# Editing an antibody Fv against the phage regulator Cro

The target is Cro, a DNA-binding transcriptional regulator from an uncultured Caudovirales phage, or possibly one domain of it. Its site combines helical surface with neighboring loops.

Target sequence: MQMEKSTAIRLAGSQTKLAAILGISQAAIAQWGEDVPMMRIYQLKSLKPKWFKNQEKKSLPPLTMAQ

Starting antibody Fv: VH: QVQLVQSGAEVKKPGSSVKVSCKASGGTFSRLIIGWVRQAPGQGLEWVGSVIAIYNTANYARKFQGRVTITADKSSNIAYMELTSLRFEDTAVYYCARLMIYETSSGTLNLGTVFDVWGQGTTVTVSS VL: QSALTQPPSASGSPGQSVTISCTGTYNDVENIDYVSWYQQHAGKVPKLMIFEVSKRLSGVPDRFSGSKSGNTASLTVSGLQAEDEADYYCSSEDEVTSAAVFGGGTKLTVL

The starting heavy chain lies against the target's Met38, Met39, Tyr42 and Gln43, while the light chain reaches the Gly23–Ser25 loop and Arg40. Binder residues are labeled heavy or light, and unlabeled residues are the target's. Numbering runs sequentially along each chain and follows no antibody scheme. All structures and effects here come from computation, not experiment.

## Heavy E103Y and heavy L111V

With heavy E103Y and L111V, both in CDR-H3, predicted affinity increases, making this candidate the running best. Heavy Glu103 lay against Met65, whereas the tyrosine only grazes Leu47. Heavy Val111 keeps the leucine's contacts with Tyr42 and Gln43 and adds Met39, suggesting that a shorter branch fits well. Heavy Tyr55 also gains a hydrogen bond to Lys45.

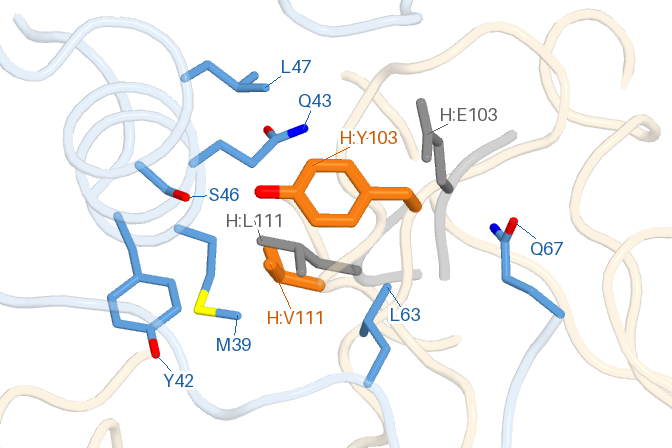
Heavy L111V and E103Y near Met39, Tyr42, Gln43 and Leu47, with old side chains gray, new ones orange and target residues blue. The close-ups each come from a single predicted structure, whose polar contacts are dashed; the text goes by what most predictions agree on, which may be fewer bonds.

## Heavy Y55N and heavy Y103W

Heavy Y55N (CDR-H2) with heavy Y103W ranks far lower. No reliable pose emerges. Asparagine may be too small to replace heavy Tyr55 against Met1, Tyr42, Lys45 and Lys58, though the tryptophan could also contribute.

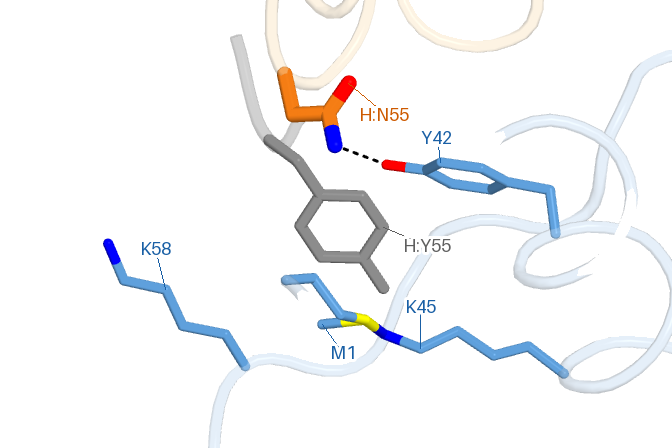
Heavy Y55N with Met1, Tyr42, Lys45 and Lys58.

## Heavy I33V and heavy I101M

Heavy I33V (CDR-H1) with heavy I101M (CDR-H3) is predicted to strengthen binding, and both edits carry forward. Each residue stays hydrophobic and against Tyr42, but the valine gives up Met39 and the methionine gives up Leu63. These contacts do not explain the gain.

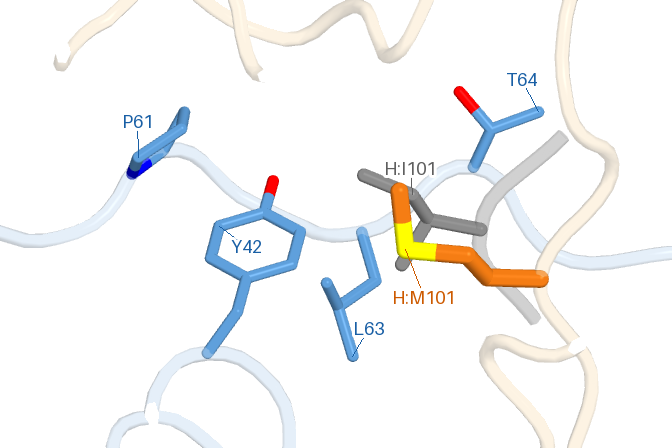
Heavy I101M with Tyr42, Pro61, Leu63 and Thr64.

## Heavy V111F and light E95K

The candidate with heavy V111F and light E95K (CDR-L3) is predicted to bind far more weakly. The phenylalanine keeps Met39 but trades Gln43 for Tyr42. The lysine still touches Ile24 but loses the glutamate's hydrogen bonds to the Ser25 backbone and side chain. Added bulk and lost bonding are both plausible costs.

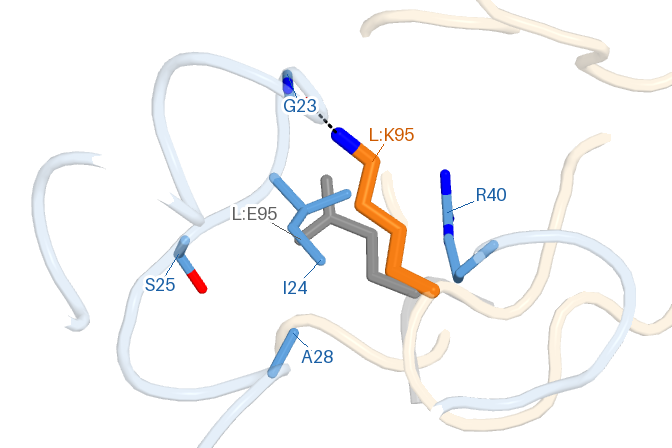
Light E95K with Ile24, Ser25 and Arg40.

## Heavy T57Y and light V96T

Heavy T57Y (CDR-H2) with light V96T (CDR-L3) is computed to be strongly unfavorable. The tyrosine rests on Met38 as the threonine did, so its ring finds no new partner. Light Thr96 keeps Gln31 but loses Ala28, whose methyl group may prefer the nonpolar valine.

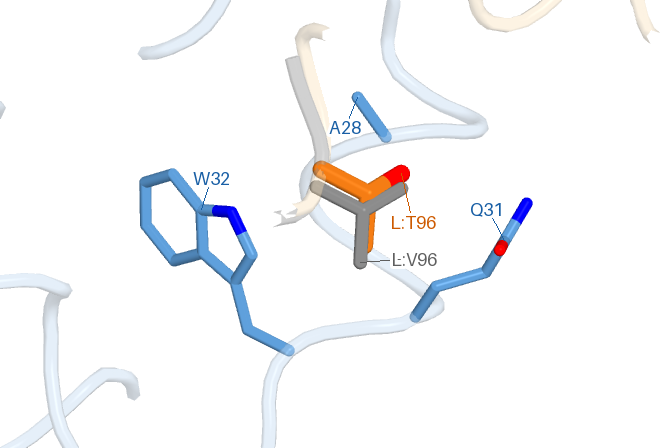
Light V96T with Ala28, Gln31 and Trp32.

## Heavy T57I and light F51M

Predicted affinity decreases sharply with heavy T57I and the framework edit light F51M. The isoleucine adds Met1 to its Met38 contact, and light residue 51 has no stable target contact in either form. Elsewhere, heavy Thr108 and light Tyr34 lose hydrogen bonds to the backbones of Ile21 and Gly23, respectively, which may outweigh the added packing.

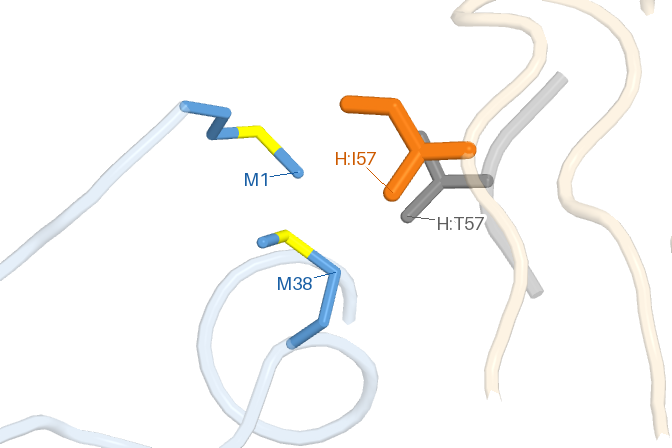
Heavy T57I with Met1 and Met38.

## Heavy A58L and light N31E

Heavy A58L (CDR-H2) with light N31E (CDR-L1) ranks much lower. The original residues only brush Met38 and Gly23, respectively. The candidate cannot be placed with confidence, so the cause remains open.

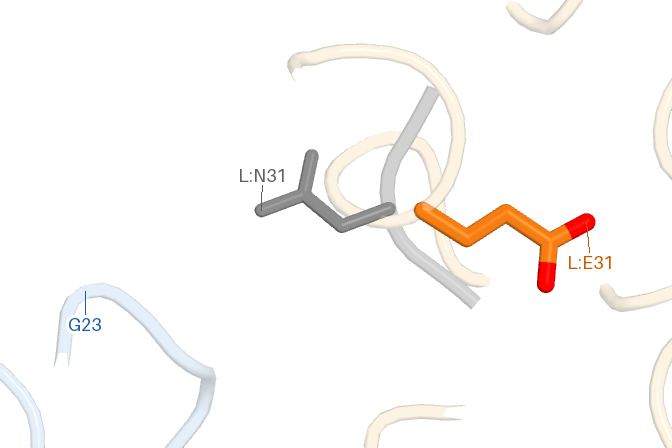
Light N31E beside Gly23.

## Heavy L109A and light E95W

Heavy L109A (CDR-H3) with light E95W is predicted to weaken binding. The alanine preserves the backbone hydrogen bond to Gln43 and the contact with Leu47. The tryptophan spreads over Ile24, Ser25 and Ala28, and its backbone bonds to Trp32. Like lysine, however, it forfeits the Ser25 hydrogen bonds, which packing may not replace.

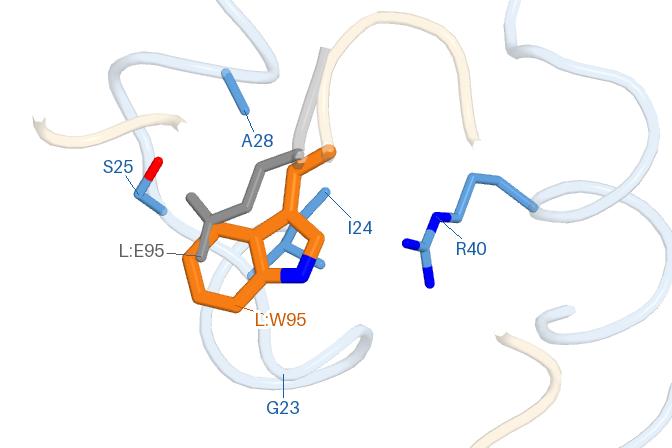
Light E95W with Ile24, Ser25 and Ala28.

## Heavy T57W and light V96W

With heavy T57W and light V96W, the candidate is predicted to bind much more weakly. Heavy Trp57 reaches Met1 and Ile41 as well as Met38, while light Trp96 keeps Gln31 but loses Ala28. Larger replacements for heavy Thr57 have consistently fared poorly, though never as lone edits.

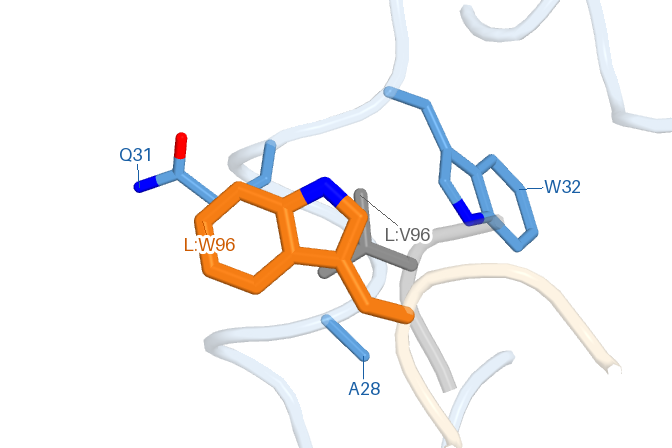
Light V96W with Ala28, Gln31 and Trp32.

## Heavy R31P and heavy Y55R

Heavy R31P (CDR-H1) with heavy Y55R is computed to be highly unfavorable. No dependable pose is found. Heavy Arg31 only skimmed Tyr42, but proline could distort its loop, and the other edit removes the ring lying against Met1, Tyr42 and Lys45.

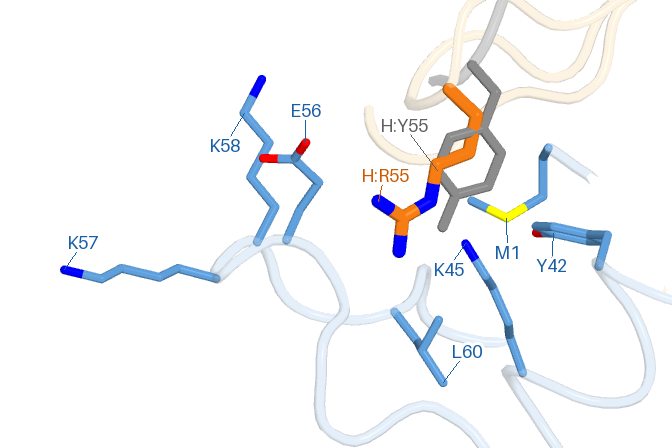
Heavy Y55R with Met1, Tyr42, Lys45 and Lys58.

## Heavy Y55L and light Y26A

Predicted affinity decreases steeply with heavy Y55L and light Y26A (CDR-L1). The leucine keeps Tyr42 but exchanges Met1 and Lys45 for Met38 and Leu60, and heavy Val33 loses Tyr42. Light residue 26 makes no lasting target contact, so the heavy edit is the likelier cause, although an indirect light-chain effect is possible.

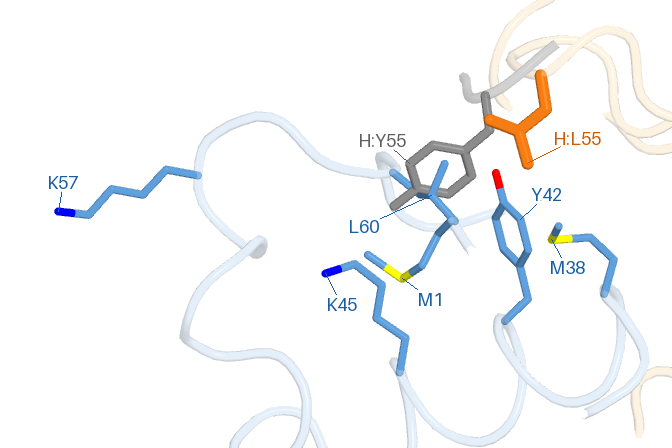
Heavy Y55L with Met1, Met38, Tyr42, Lys45 and Leu60.

## Heavy I54E and light Y34R

The candidate with heavy I54E (CDR-H2) and light Y34R (CDR-L1) is predicted to bind more tightly and becomes the running best. Heavy Ile54 had no persistent contact, and the glutamate just grazes Tyr42. Light Arg34 keeps the tyrosine's hydrogen bond to the Gly23 backbone but brings positive charge near Arg40. The contacts offer no clear reason for the improvement.

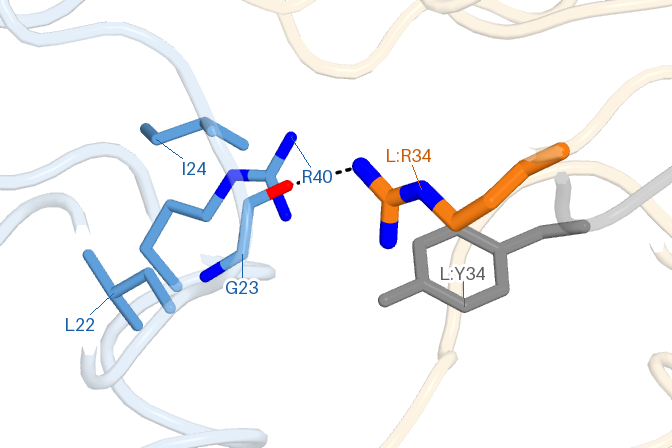
Light Y34R with Gly23, Ile24 and Arg40.

## Heavy V111L and light R34Y

Heavy V111L with light R34Y, which restores both starting residues, ranks lower. The leucine adds Tyr42 to the valine's contacts with Met39 and Gln43. The tyrosine keeps the Gly23 hydrogen bond and removes the like-charge pairing. Despite these apparent gains, the result suggests that at least one of the replaced residues is useful.

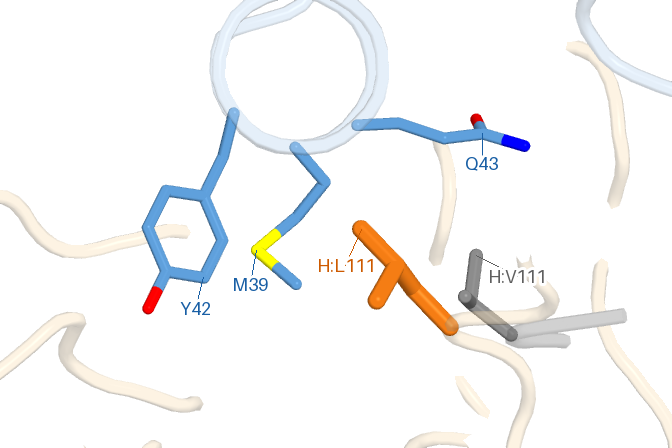
Heavy V111L with Met39, Tyr42 and Gln43.

## Heavy I52Y and heavy L109I

Heavy I52Y (CDR-H2) with heavy L109I is predicted to weaken binding greatly. Heavy Ile52 nestles among Met1, Met38, Met39 and Tyr42, but the tyrosine retains only Met39, and heavy Val33 and Met101 both lose Tyr42. Heavy Ile109 keeps the leucine's contacts and adds Ser46, so a poorly fitting ring is the more probable cause.

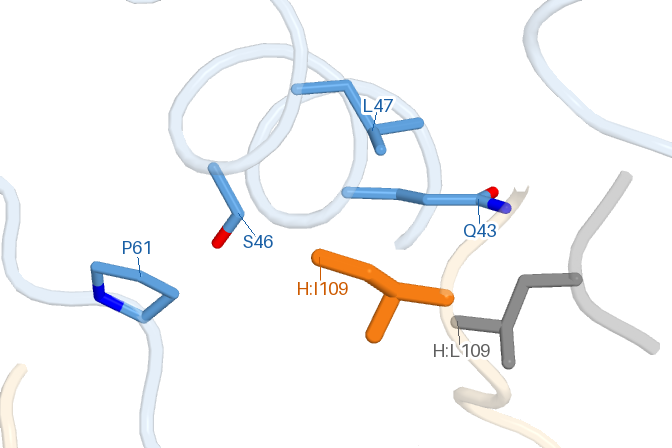
Heavy L109I with Gln43, Ser46 and Leu47.

## Heavy I52M and heavy Y55M

Heavy I52M with heavy Y55M ranks far lower. Both methionines touch Met38 and Tyr42, and heavy Met52 keeps Met39, but neither reaches Met1, and heavy Met55 also loses Lys45. Hydrophobicity alone seems insufficient without the original shapes.

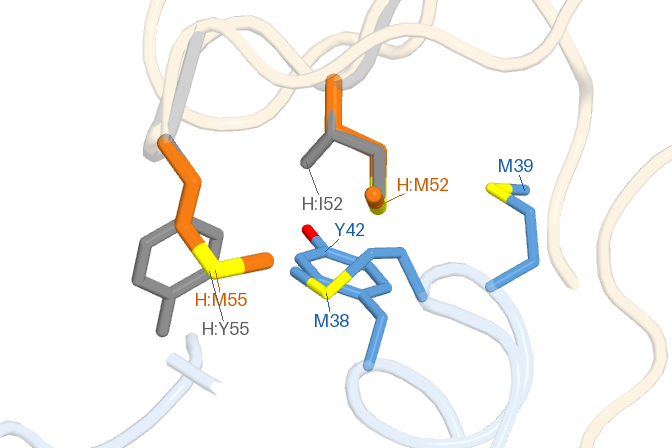
Heavy I52M and Y55M with Met38, Met39 and Tyr42, the old binder laid onto the new pose.

## Heavy Y55R and heavy V111L

Heavy Y55R with heavy V111L is computed to be very unfavorable. The arginine keeps Tyr42, loses Met1 and places its charge near Lys45, where repulsion may add to the cost of losing the ring. The leucine keeps Gln43 but swaps Met39 for Tyr42.

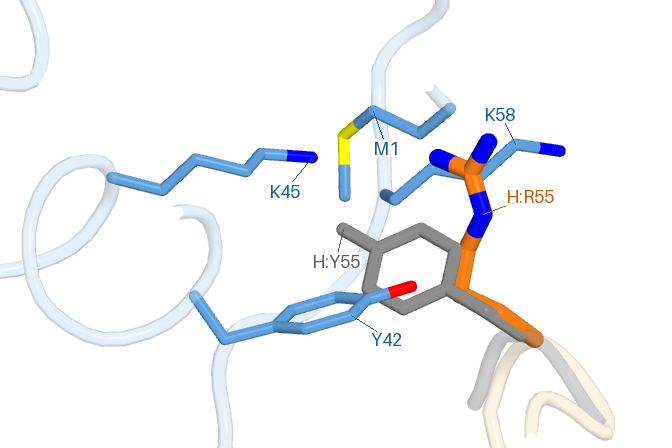
Heavy Y55R with Met1, Tyr42, Lys45 and Lys58, the old binder laid onto the new pose.

## Heavy V33W and light N31Y

With heavy V33W and light N31Y, predicted affinity decreases greatly. The complex has no trustworthy pose. Heavy Val33 sat against Tyr42, where tryptophan may not fit, while light Asn31 had only marginal contact with Gly23.

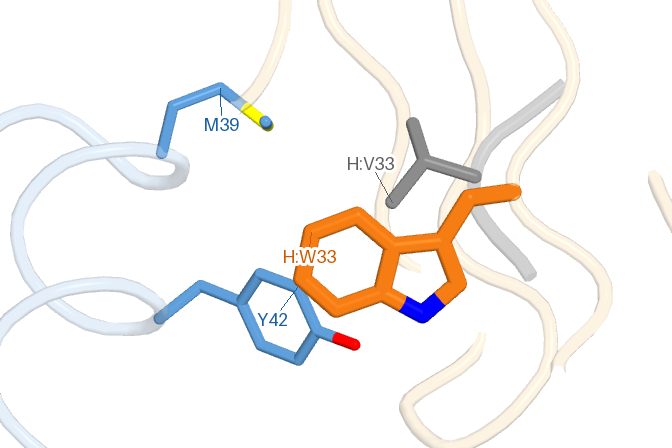
Heavy V33W with Met39 and Tyr42, the variant laid onto the earlier design's pose.

## The final design

The best design overall carries heavy I33V, I54E, I101M, E103Y and L111V with light Y34R. It ranks far higher than the start, and its predicted interface is moderately confident.

Final sequence: VH: QVQLVQSGAEVKKPGSSVKVSCKASGGTFSRLVIGWVRQAPGQGLEWVGSVIAEYNTANYARKFQGRVTITADKSSNIAYMELTSLRFEDTAVYYCARLMMYYTSSGTLNVGTVFDVWGQGTTVTVSS VL: QSALTQPPSASGSPGQSVTISCTGTYNDVENIDRVSWYQQHAGKVPKLMIFEVSKRLSGVPDRFSGSKSGNTASLTVSGLQAEDEADYYCSSEDEVTSAAVFGGGTKLTVL

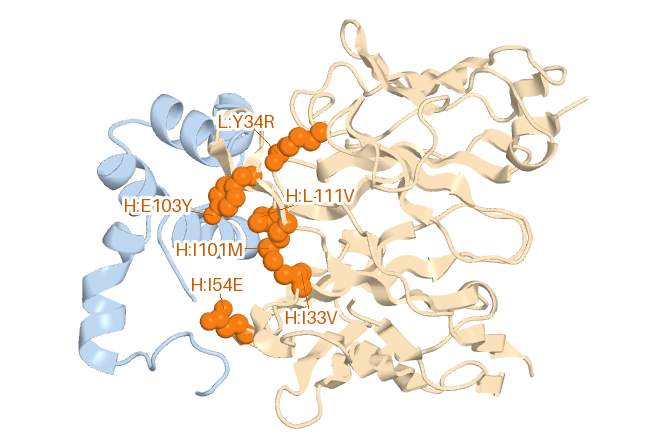
The final complex, with the target pale blue, the binder pale orange and side chains that differ from the start as orange spheres.

## What the target wants from a binder

The predictions favor compact hydrophobic side chains at heavy Val33, Ile52 and Val111 against the patch formed by Met38, Met39 and Tyr42, with heavy Met101 also on Tyr42. They favor the aromatic heavy Tyr55 across Met1, Tyr42 and Lys45, and the small heavy Thr57 beside Met38.

Around this patch, the favored design relies on polar contacts. Heavy Thr108 hydrogen-bonds to Ile21 and Gln43, the heavy Leu109 backbone to Gln43, and light Arg34 to the Gly23 backbone. Acidic side chains serve at light Glu93, which forms a salt bridge with Arg40, and light Glu95, which bonds to Ser25. Light Val96 supplies a small nonpolar group against Ala28 and Gln31.

The predictions disfavor replacing heavy Tyr55, enlarging heavy residues 57 or 111, placing rings at heavy 33 or 52, and giving up the Ser25 hydrogen bonds. Because every edit comes paired with another, these preferences for individual positions remain inferences.